# Fitting a nanobody to thioredoxin

A valine on a helix of Enterobacterales thioredoxin, with a tyrosine beside it, offers a hydrophobic foothold amid polar and acidic neighbors. This is where the starting nanobody sits. All structures and binding changes here are computed predictions, not measurements.

Target sequence: MNKIIELTDQNFEEQVLNSKSFFLVDFWAQWCNPCKILAPILEEISKEYSNKVIVGKLNIEENPNTAPVYSIRSIPTLLLFNNSEVLATKVGAVSKLELKEFLDENIN

Starting nanobody: QLQLVESGGGLVQAGGSMRLSCAASRNIIGYAMGWHRQAPGKQRELVAKILGGYTEYADSVKGRFTISRDNTKNTVYLQMNSLKVEDTAVYYCAALSIRTGETYWGQGTQVTVSS

A model of the two together, with the target as the first chain:
Amino acid sequence: MNKIIELTDQNFEEQVLNSKSFFLVDFWAQWCNPCKILAPILEEISKEYSNKVIVGKLNIEENPNTAPVYSIRSIPTLLLFNNSEVLATKVGAVSKLELKEFLDENIN
Amino acid sequence: QLQLVESGGGLVQAGGSMRLSCAASRNIIGYAMGWHRQAPGKQRELVAKILGGYTEYADSVKGRFTISRDNTKNTVYLQMNSLKVEDTAVYYCAALSIRTGETYWGQGTQVTVSS
Repeated sequence: MNKIIELTDQNFEEQVLNSKSFFLVDFWAQWCNPCKILAPILEEISKEYSNKVIVGKLNIEENPNTAPVYSIRSIPTLLLFNNSEVLATKVGAVSKLELKEFLDENIN
Repeated sequence: QLQLVESGGGLVQAGGSMRLSCAASRNIIGYAMGWHRQAPGKQRELVAKILGGYTEYADSVKGRFTISRDNTKNTVYLQMNSLKVEDTAVYYCAALSIRTGETYWGQGTQVTVSS
């Protein structure tokens, strides 16, 4: 739980939708500079919240099926999942403080 | 292959209500489920979709139609209220696989709204 999971169209159901834990999904792409700013923040959060939330990243260029289903319009976008459902959404690169507040408000 | 069977269509008077059901042959968790419709002489259009609690509706049905799912029964529902003559169409259940990107369709159920 202290490791960011590489998500794909092929493993999304098993990893995210079947998960019994809260799951934070980052939709990103290599060409997205704000995504690169968010990446180290996600690493810190995954360690600090390792007993509360699983963190994964999904490259939308390599995995074309998942983002359109959730109507992802821009990247980065964070979706927080629980019980196979999207609990909350955060669009855009955020500070570590903003991400902690987002998680604390939705995970308790 | 995933099979989808629609039921619940028929004749209803304008202003009335109707509930469509779509039974899937297996677990639907990994699928975006939806309802589409096709009126005579028109192209098939999205009516509503649902995945993981996320829902979207065509503007023409917002506030009148509600999509829902019961994963334990592998079933998706479309509750249609305040029906209008222009809602007359064949309604199709659809499932989009996240894993493969493939779309599966039911055979359709006719909904006819009379004035």

Numbering runs sequentially along each chain. Mutations are always in the binder, and each variant is built on and compared with the current lead, initially this starting design.

## Variant 1

Q: What does Gly30Thr/Ile98Leu/Gly101Pro do?

A: Binding becomes far less likely, by the model. In the current lead, CDR3's Ile98 rests against target Phe12 and Thr66, and its backbone hydrogen-bonds to Asn65, while both glycines are peripheral. The variant has no reliable pose, and no single mutation can be blamed.

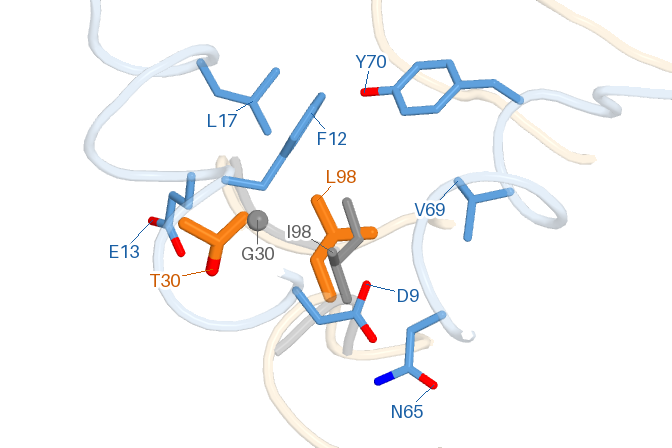
Ile98Leu and Gly30Thr are overlaid on the earlier pose, with old side chains gray, new ones orange and target residues, including Phe12, Leu17 and Asn65, blue. The close-ups each come from a single predicted structure, whose polar contacts are dashed; the text counts only contacts that most of the models share.

## Variant 2

Q: How does Gly101Ala fare alone?

A: It is expected to be a weaker binder. Gly101 in CDR3 only brushes target Asn65, and the alanine variant cannot be placed confidently. Contacts do not explain the loss, though the loop may need glycine's flexibility.

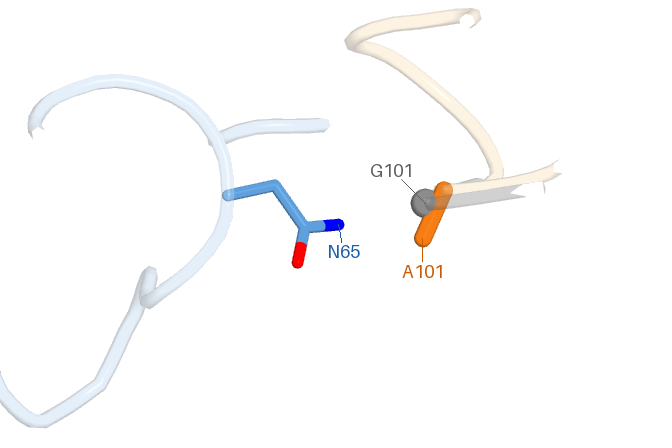
Gly101Ala is shown beside target Asn65.

## Variant 3

Q: What follows from Gly52Leu/Tyr54Val/Arg99Lys?

A: A much weaker binder is expected. Previously, binder Gly52 makes a backbone-to-backbone hydrogen bond with target Val86, Tyr54 lies against target Tyr70 and Ser71, and Arg99 forms a salt bridge with target Glu13. The new pose is uncertain, and the three effects cannot be separated.

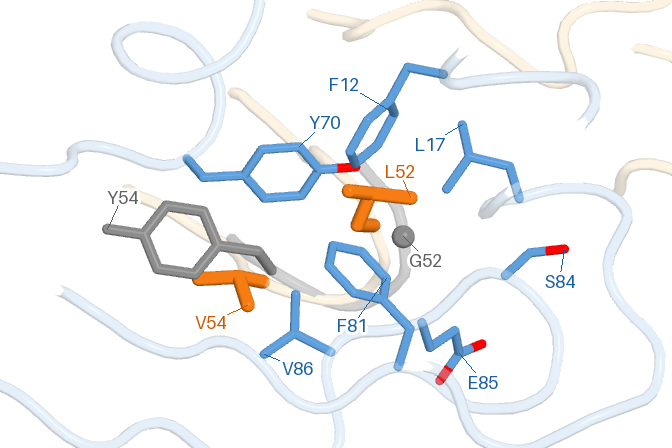
Gly52Leu and Tyr54Val are overlaid on the earlier pose near target Leu17, Tyr70 and Val86.

## Variant 4

Q: What is the effect of Leu51Asp?

A: By the model, this variant is far less likely to bind. Leu51 in CDR2 covers target Val69 and Tyr70, whereas aspartate yields no dependable pose. Burying a charge against that hydrophobic pair is probably costly.

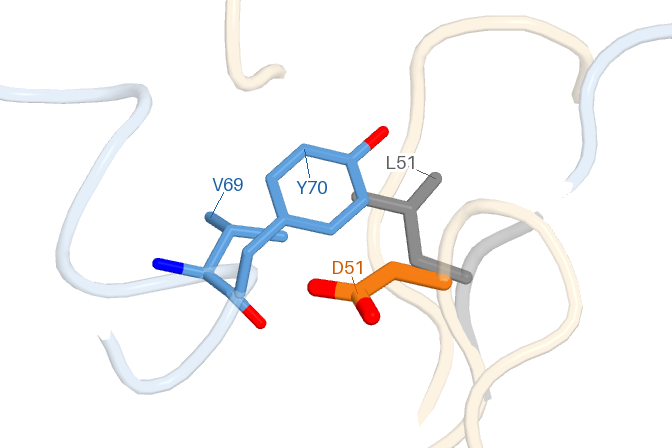
Leu51Asp is overlaid on the earlier pose beside target Val69 and Tyr70.

## Variant 5

Q: How does Gly30Ala/Ala32Val/Gly52Lys compare?

A: It is expected to be a stronger binder and becomes the current lead. Lys52 trades glycine's backbone bond to target Val86 for a salt bridge with Glu13, a hydrogen bond to Asn18 and packing against Leu17. In CDR1, Val32 keeps the contact with target Val69, and Ala30 stays marginal.

Elsewhere, binder Leu51 moves from target Val69 and Tyr70 to Leu17, and binder Lys49 bonds to the target Val69 backbone. Binder Tyr54 gains target Val86 but loses its bond to Ser71. Lys52 plausibly helps, but its share is not isolated.

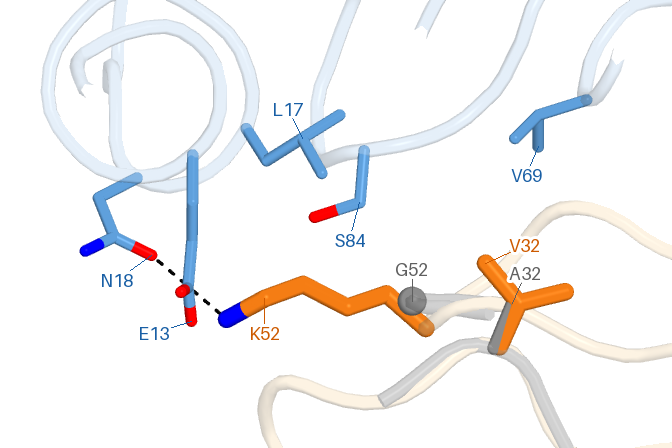
Gly52Lys and Ala32Val appear near target Glu13, Asn18 and Val69, with the old binder overlaid on the new pose.

## Variant 6

Q: What happens with Tyr54His/Ile98Thr/Gly101Ala?

A: The model makes binding much less likely. Beforehand, binder Tyr54 meets target Tyr70 and Val86, and binder Ile98 nestles among target Asp9, Asn65, Thr66 and Val69. Smaller, more polar replacements may weaken both patches, but no trustworthy pose emerges, and Gly101Ala may also contribute.

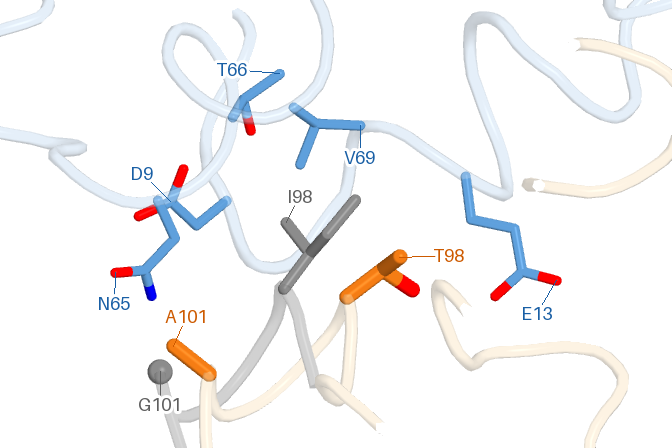
Ile98Thr and Gly101Ala are overlaid on the earlier pose near target Asn65, Thr66 and Val69.

## Variant 7

Q: What does Leu96Tyr do?

A: The variant is more likely to bind, by the model, and is carried forward. Leu96 in CDR3 only grazes target Val69. Tyrosine packs against both Val69 and Asn65 and hydrogen-bonds to the latter's backbone, suggesting that a ring with a polar tip suits this patch's edge.

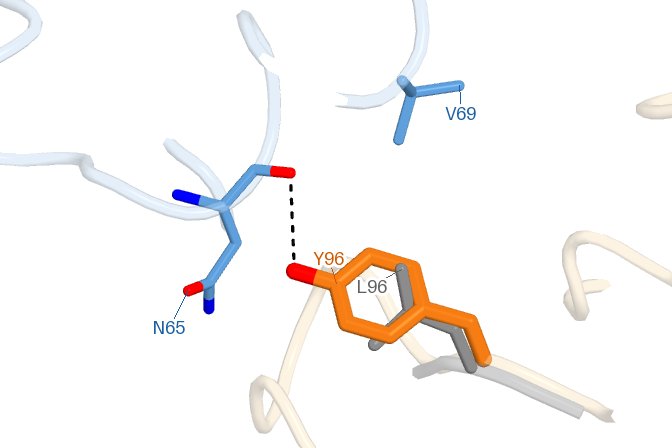
Leu96Tyr is shown with target Asn65 and Val69.

## Variant 8

Q: How does Gly53Arg fare?

A: A stronger binder is expected, and it takes over as the current lead. Gly53 in CDR2 scarcely reaches target Asn83, Ser84 and Glu85. Arginine lies along them and forms a salt bridge with Glu85, so both length and charge probably help.

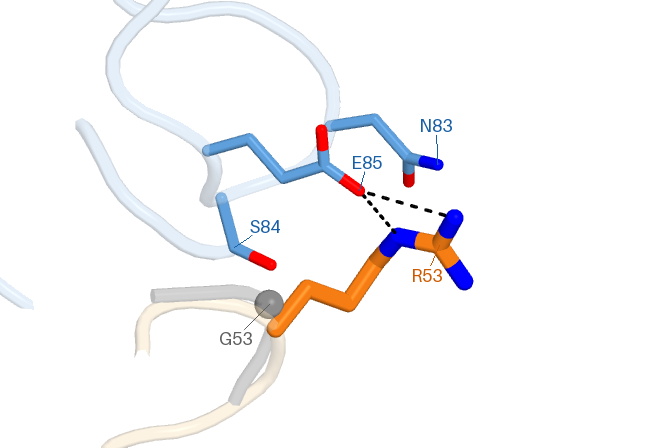
Gly53Arg is shown with target Asn83, Ser84 and Glu85.

## Variant 9

Q: What is the effect of Ile98Tyr?

A: Expected binding is much weaker. Tyrosine retains the contacts with target Asn65 and adds a hydrogen bond to the Glu13 backbone, but loses isoleucine's packing against Asp9, Thr66 and Val69. That fit seems worth more than the new bond.

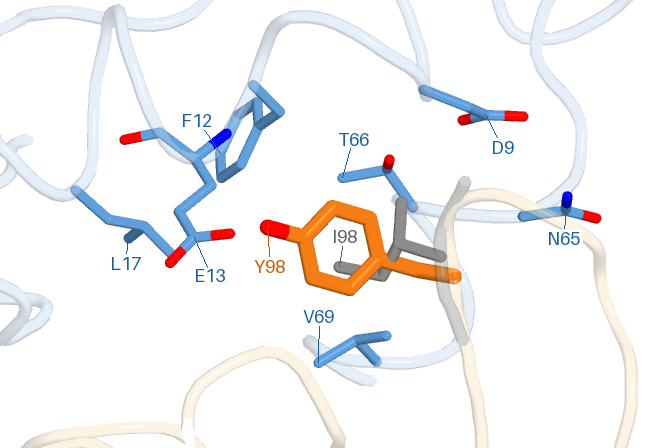
Ile98Tyr appears among target Asp9, Glu13, Asn65, Thr66 and Val69.

## Variant 10

Q: What follows from Val32Thr/Leu51Val/Arg99Asn?

A: This design is far less likely to bind, by the model. Thr32 loosens the hold on target Val69, and Val51 shifts from target Leu17 to Val69 and Tyr70. Asn99 loses the salt bridge with target Glu13 and the backbone bond to Gln10. Any of these could contribute.

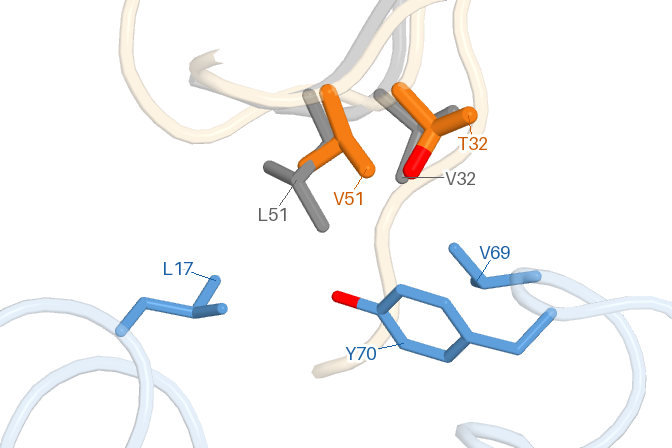
Leu51Val and Val32Thr are shown with target Leu17, Val69 and Tyr70.

## Variant 11

Q: How does Val32Ala/Arg53Gly/Thr100Asp compare?

A: It is expected to be a far weaker binder. The mutations trim the side chain on target Val69, remove the partner of target Glu85 and put an acid where threonine skims target Asn65. Repulsion from this acidic site is possible, but the pose and cause remain unresolved.

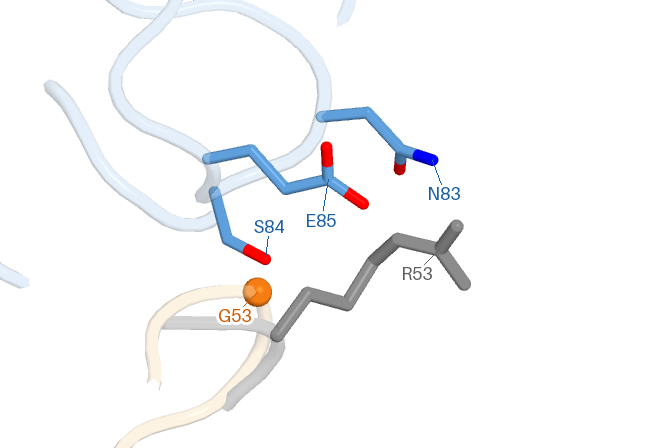
Arg53Gly is overlaid on the earlier pose near target Asn83, Ser84 and Glu85.

## Variant 12

Q: What happens with Ile29Gly/Lys52Phe/Arg53Gly?

A: By the model, the chance of binding falls sharply. Ile29 in CDR1 hardly meets the target, but Lys52 and Arg53 pair with target Glu13 and Glu85. Losing both charges is a plausible cause, with no convincing pose to confirm it.

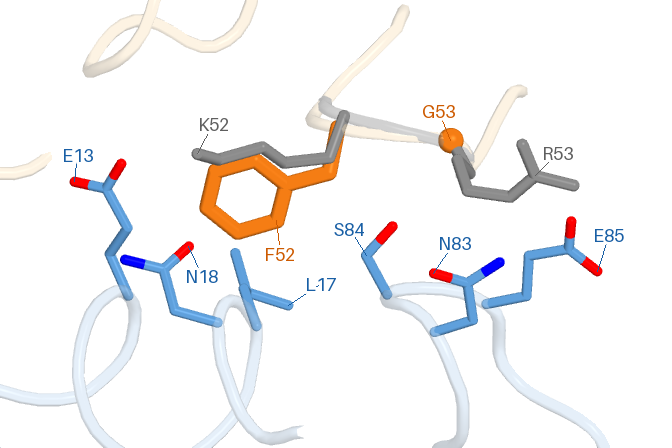
Lys52Phe and Arg53Gly are overlaid on the earlier pose near target Glu13, Leu17 and Glu85.

## Variant 13

Q: What does Tyr54Ile do?

A: A much weaker binder is expected. Tyr54 in CDR2 spans target Tyr70 and Val86, while the isoleucine variant finds no settled pose. A short, branched side chain probably cannot cover the same surface.

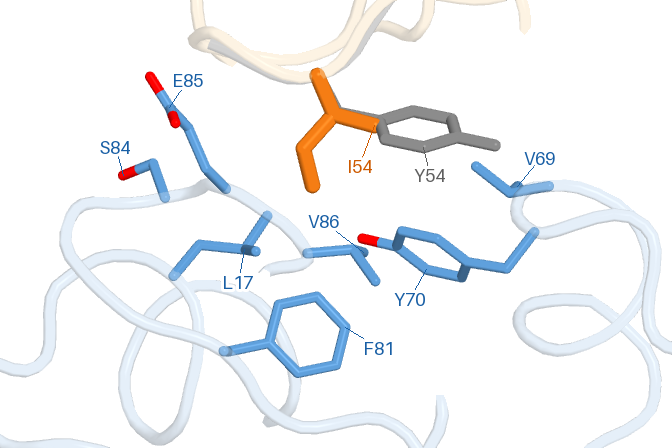
Tyr54Ile is overlaid on the earlier pose near target Tyr70 and Val86.

## Variant 14

Q: How does Arg53Asn/Ile98Thr/Arg99Asn fare?

A: It is much less likely to bind, by the model. The salt bridges to target Glu85 and Glu13 that the arginines provide disappear, although Asn53 bonds to the target Asn83 backbone. Of isoleucine's target partners, Thr98 keeps only Asn65. The losses cannot be weighed separately.

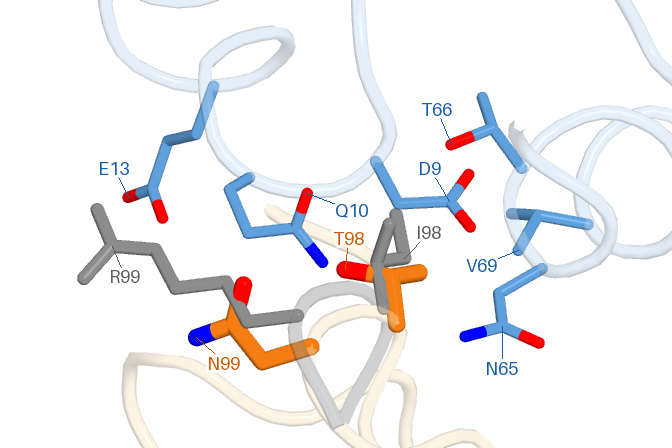
Ile98Thr and Arg99Asn appear near target Gln10, Glu13 and Asn65.

## Variant 15

Q: What is the effect of Tyr54Leu?

A: Binding is expected to be far weaker. Leucine keeps target Tyr70 but loses Val86. Binder Lys52 also slips off target Leu17, and binder Arg53 off target Ser84, suggesting that the ring helps seat all of CDR2.

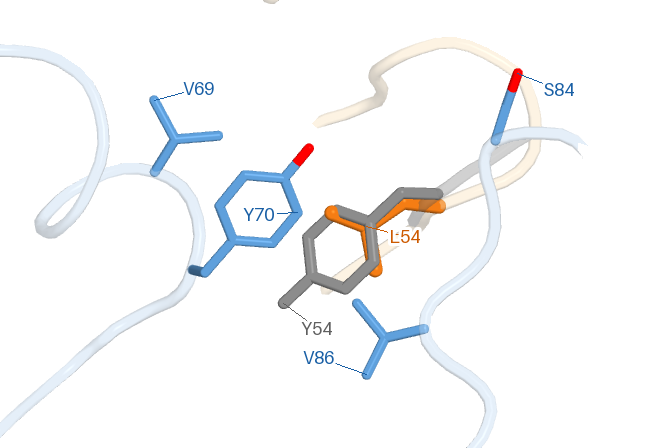
Tyr54Leu is shown with target Tyr70, Ser84 and Val86.

## Variant 16

Q: What follows from Val32Phe?

A: The model rates this variant far less likely to bind. Phenylalanine keeps target Val69 and adds Tyr70, but binder Lys52 and Arg53 lose packing against target Glu13 and Ser84, respectively. The extra bulk may push CDR2 out of place.

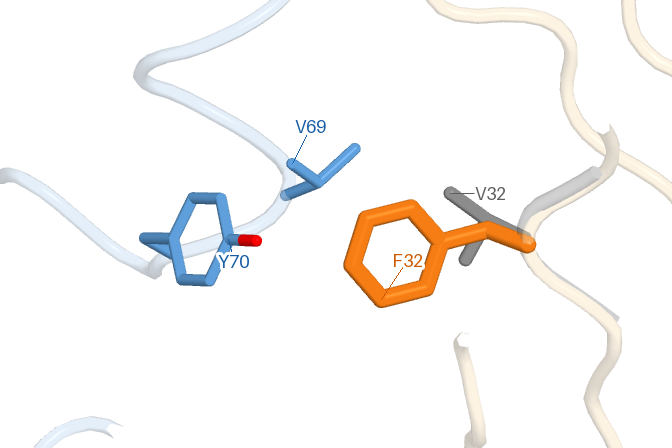
Val32Phe is shown beside target Val69 and Tyr70.

## Variant 17

Q: How does Arg99Lys compare?

A: It is about as likely to bind, by the model, so the current lead stays. Lysine keeps the backbone hydrogen bond to target Gln10 and packs against it, but lacks the salt bridge with Glu13. That particular bridge therefore seems replaceable.

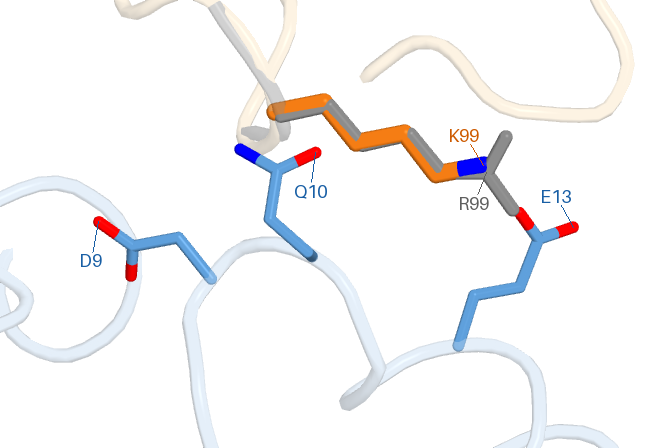
Arg99Lys appears with target Asp9, Gln10 and Glu13.

## Variant 18

Q: What does Lys52Phe do alone?

A: It is expected to be a much weaker binder. Lys52 lies against target Leu17 and Ser84 while its amine engages Glu13 and Asn18. Phenylalanine gives no reliable pose, probably because it cannot replace those polar bonds.

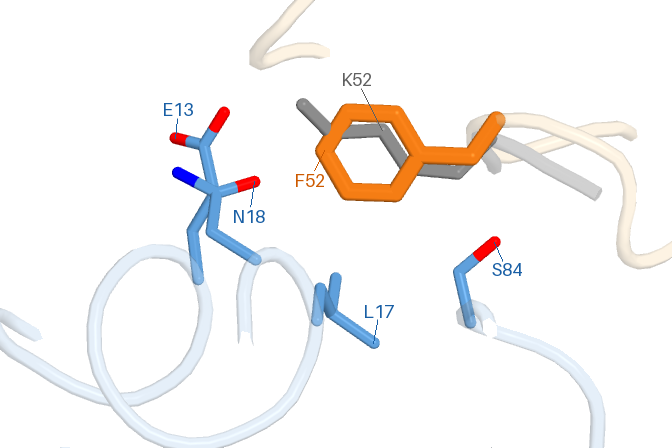
Lys52Phe is overlaid on the earlier pose near target Glu13, Leu17 and Asn18.

## What this target wants

The best design is variant 8, which carries Gly30Ala/Ala32Val/Gly52Lys/Gly53Arg/Leu96Tyr and is expected to be a far stronger binder than the start.

Final nanobody: QLQLVESGGGLVQAGGSMRLSCAASRNIIAYVMGWHRQAPGKQRELVAKILKRYTEYADSVKGRFTISRDNTKNTVYLQMNSLKVEDTAVYYCAAYSIRTGETYWGQGTQVTVSS

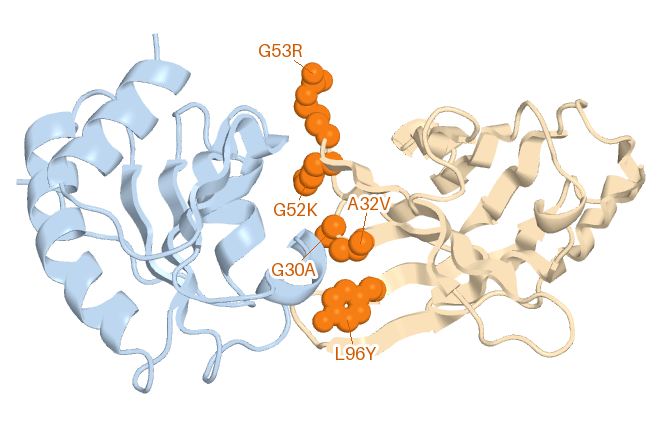
The final complex shows the target in pale blue, the binder in pale orange and side chains that differ from the start as orange spheres.

The predictions favor long, positive side chains in CDR2, with Lys52 facing target Glu13 and Asn18, and Arg53 facing target Glu85. Beside them, they favor hydrophobic Leu51 against target Leu17 and the Tyr54 ring across target Tyr70 and Val86.

Around target Val69, the preferred binder residues are a compact Val32, a branched, hydrophobic Ile98 and a Tyr96 that reaches the target Asn65 backbone. Binder Lys49 adds hydrogen bonds to the backbone of target Pro68 and Val69, and binder Glu56 bonds to target Ser71, though neither is tested by mutation. Binder position 99 accepts arginine or lysine, both keeping the backbone bond to target Gln10.

In the binder, the predictions argue against aspartate at 51, phenylalanine at 32 or 52, tyrosine at 98, aliphatic substitutes at 54 and, less strongly, alanine at 101. They favor extending side chains that fall just short of the target, as at 53 and 96, provided the existing packing survives.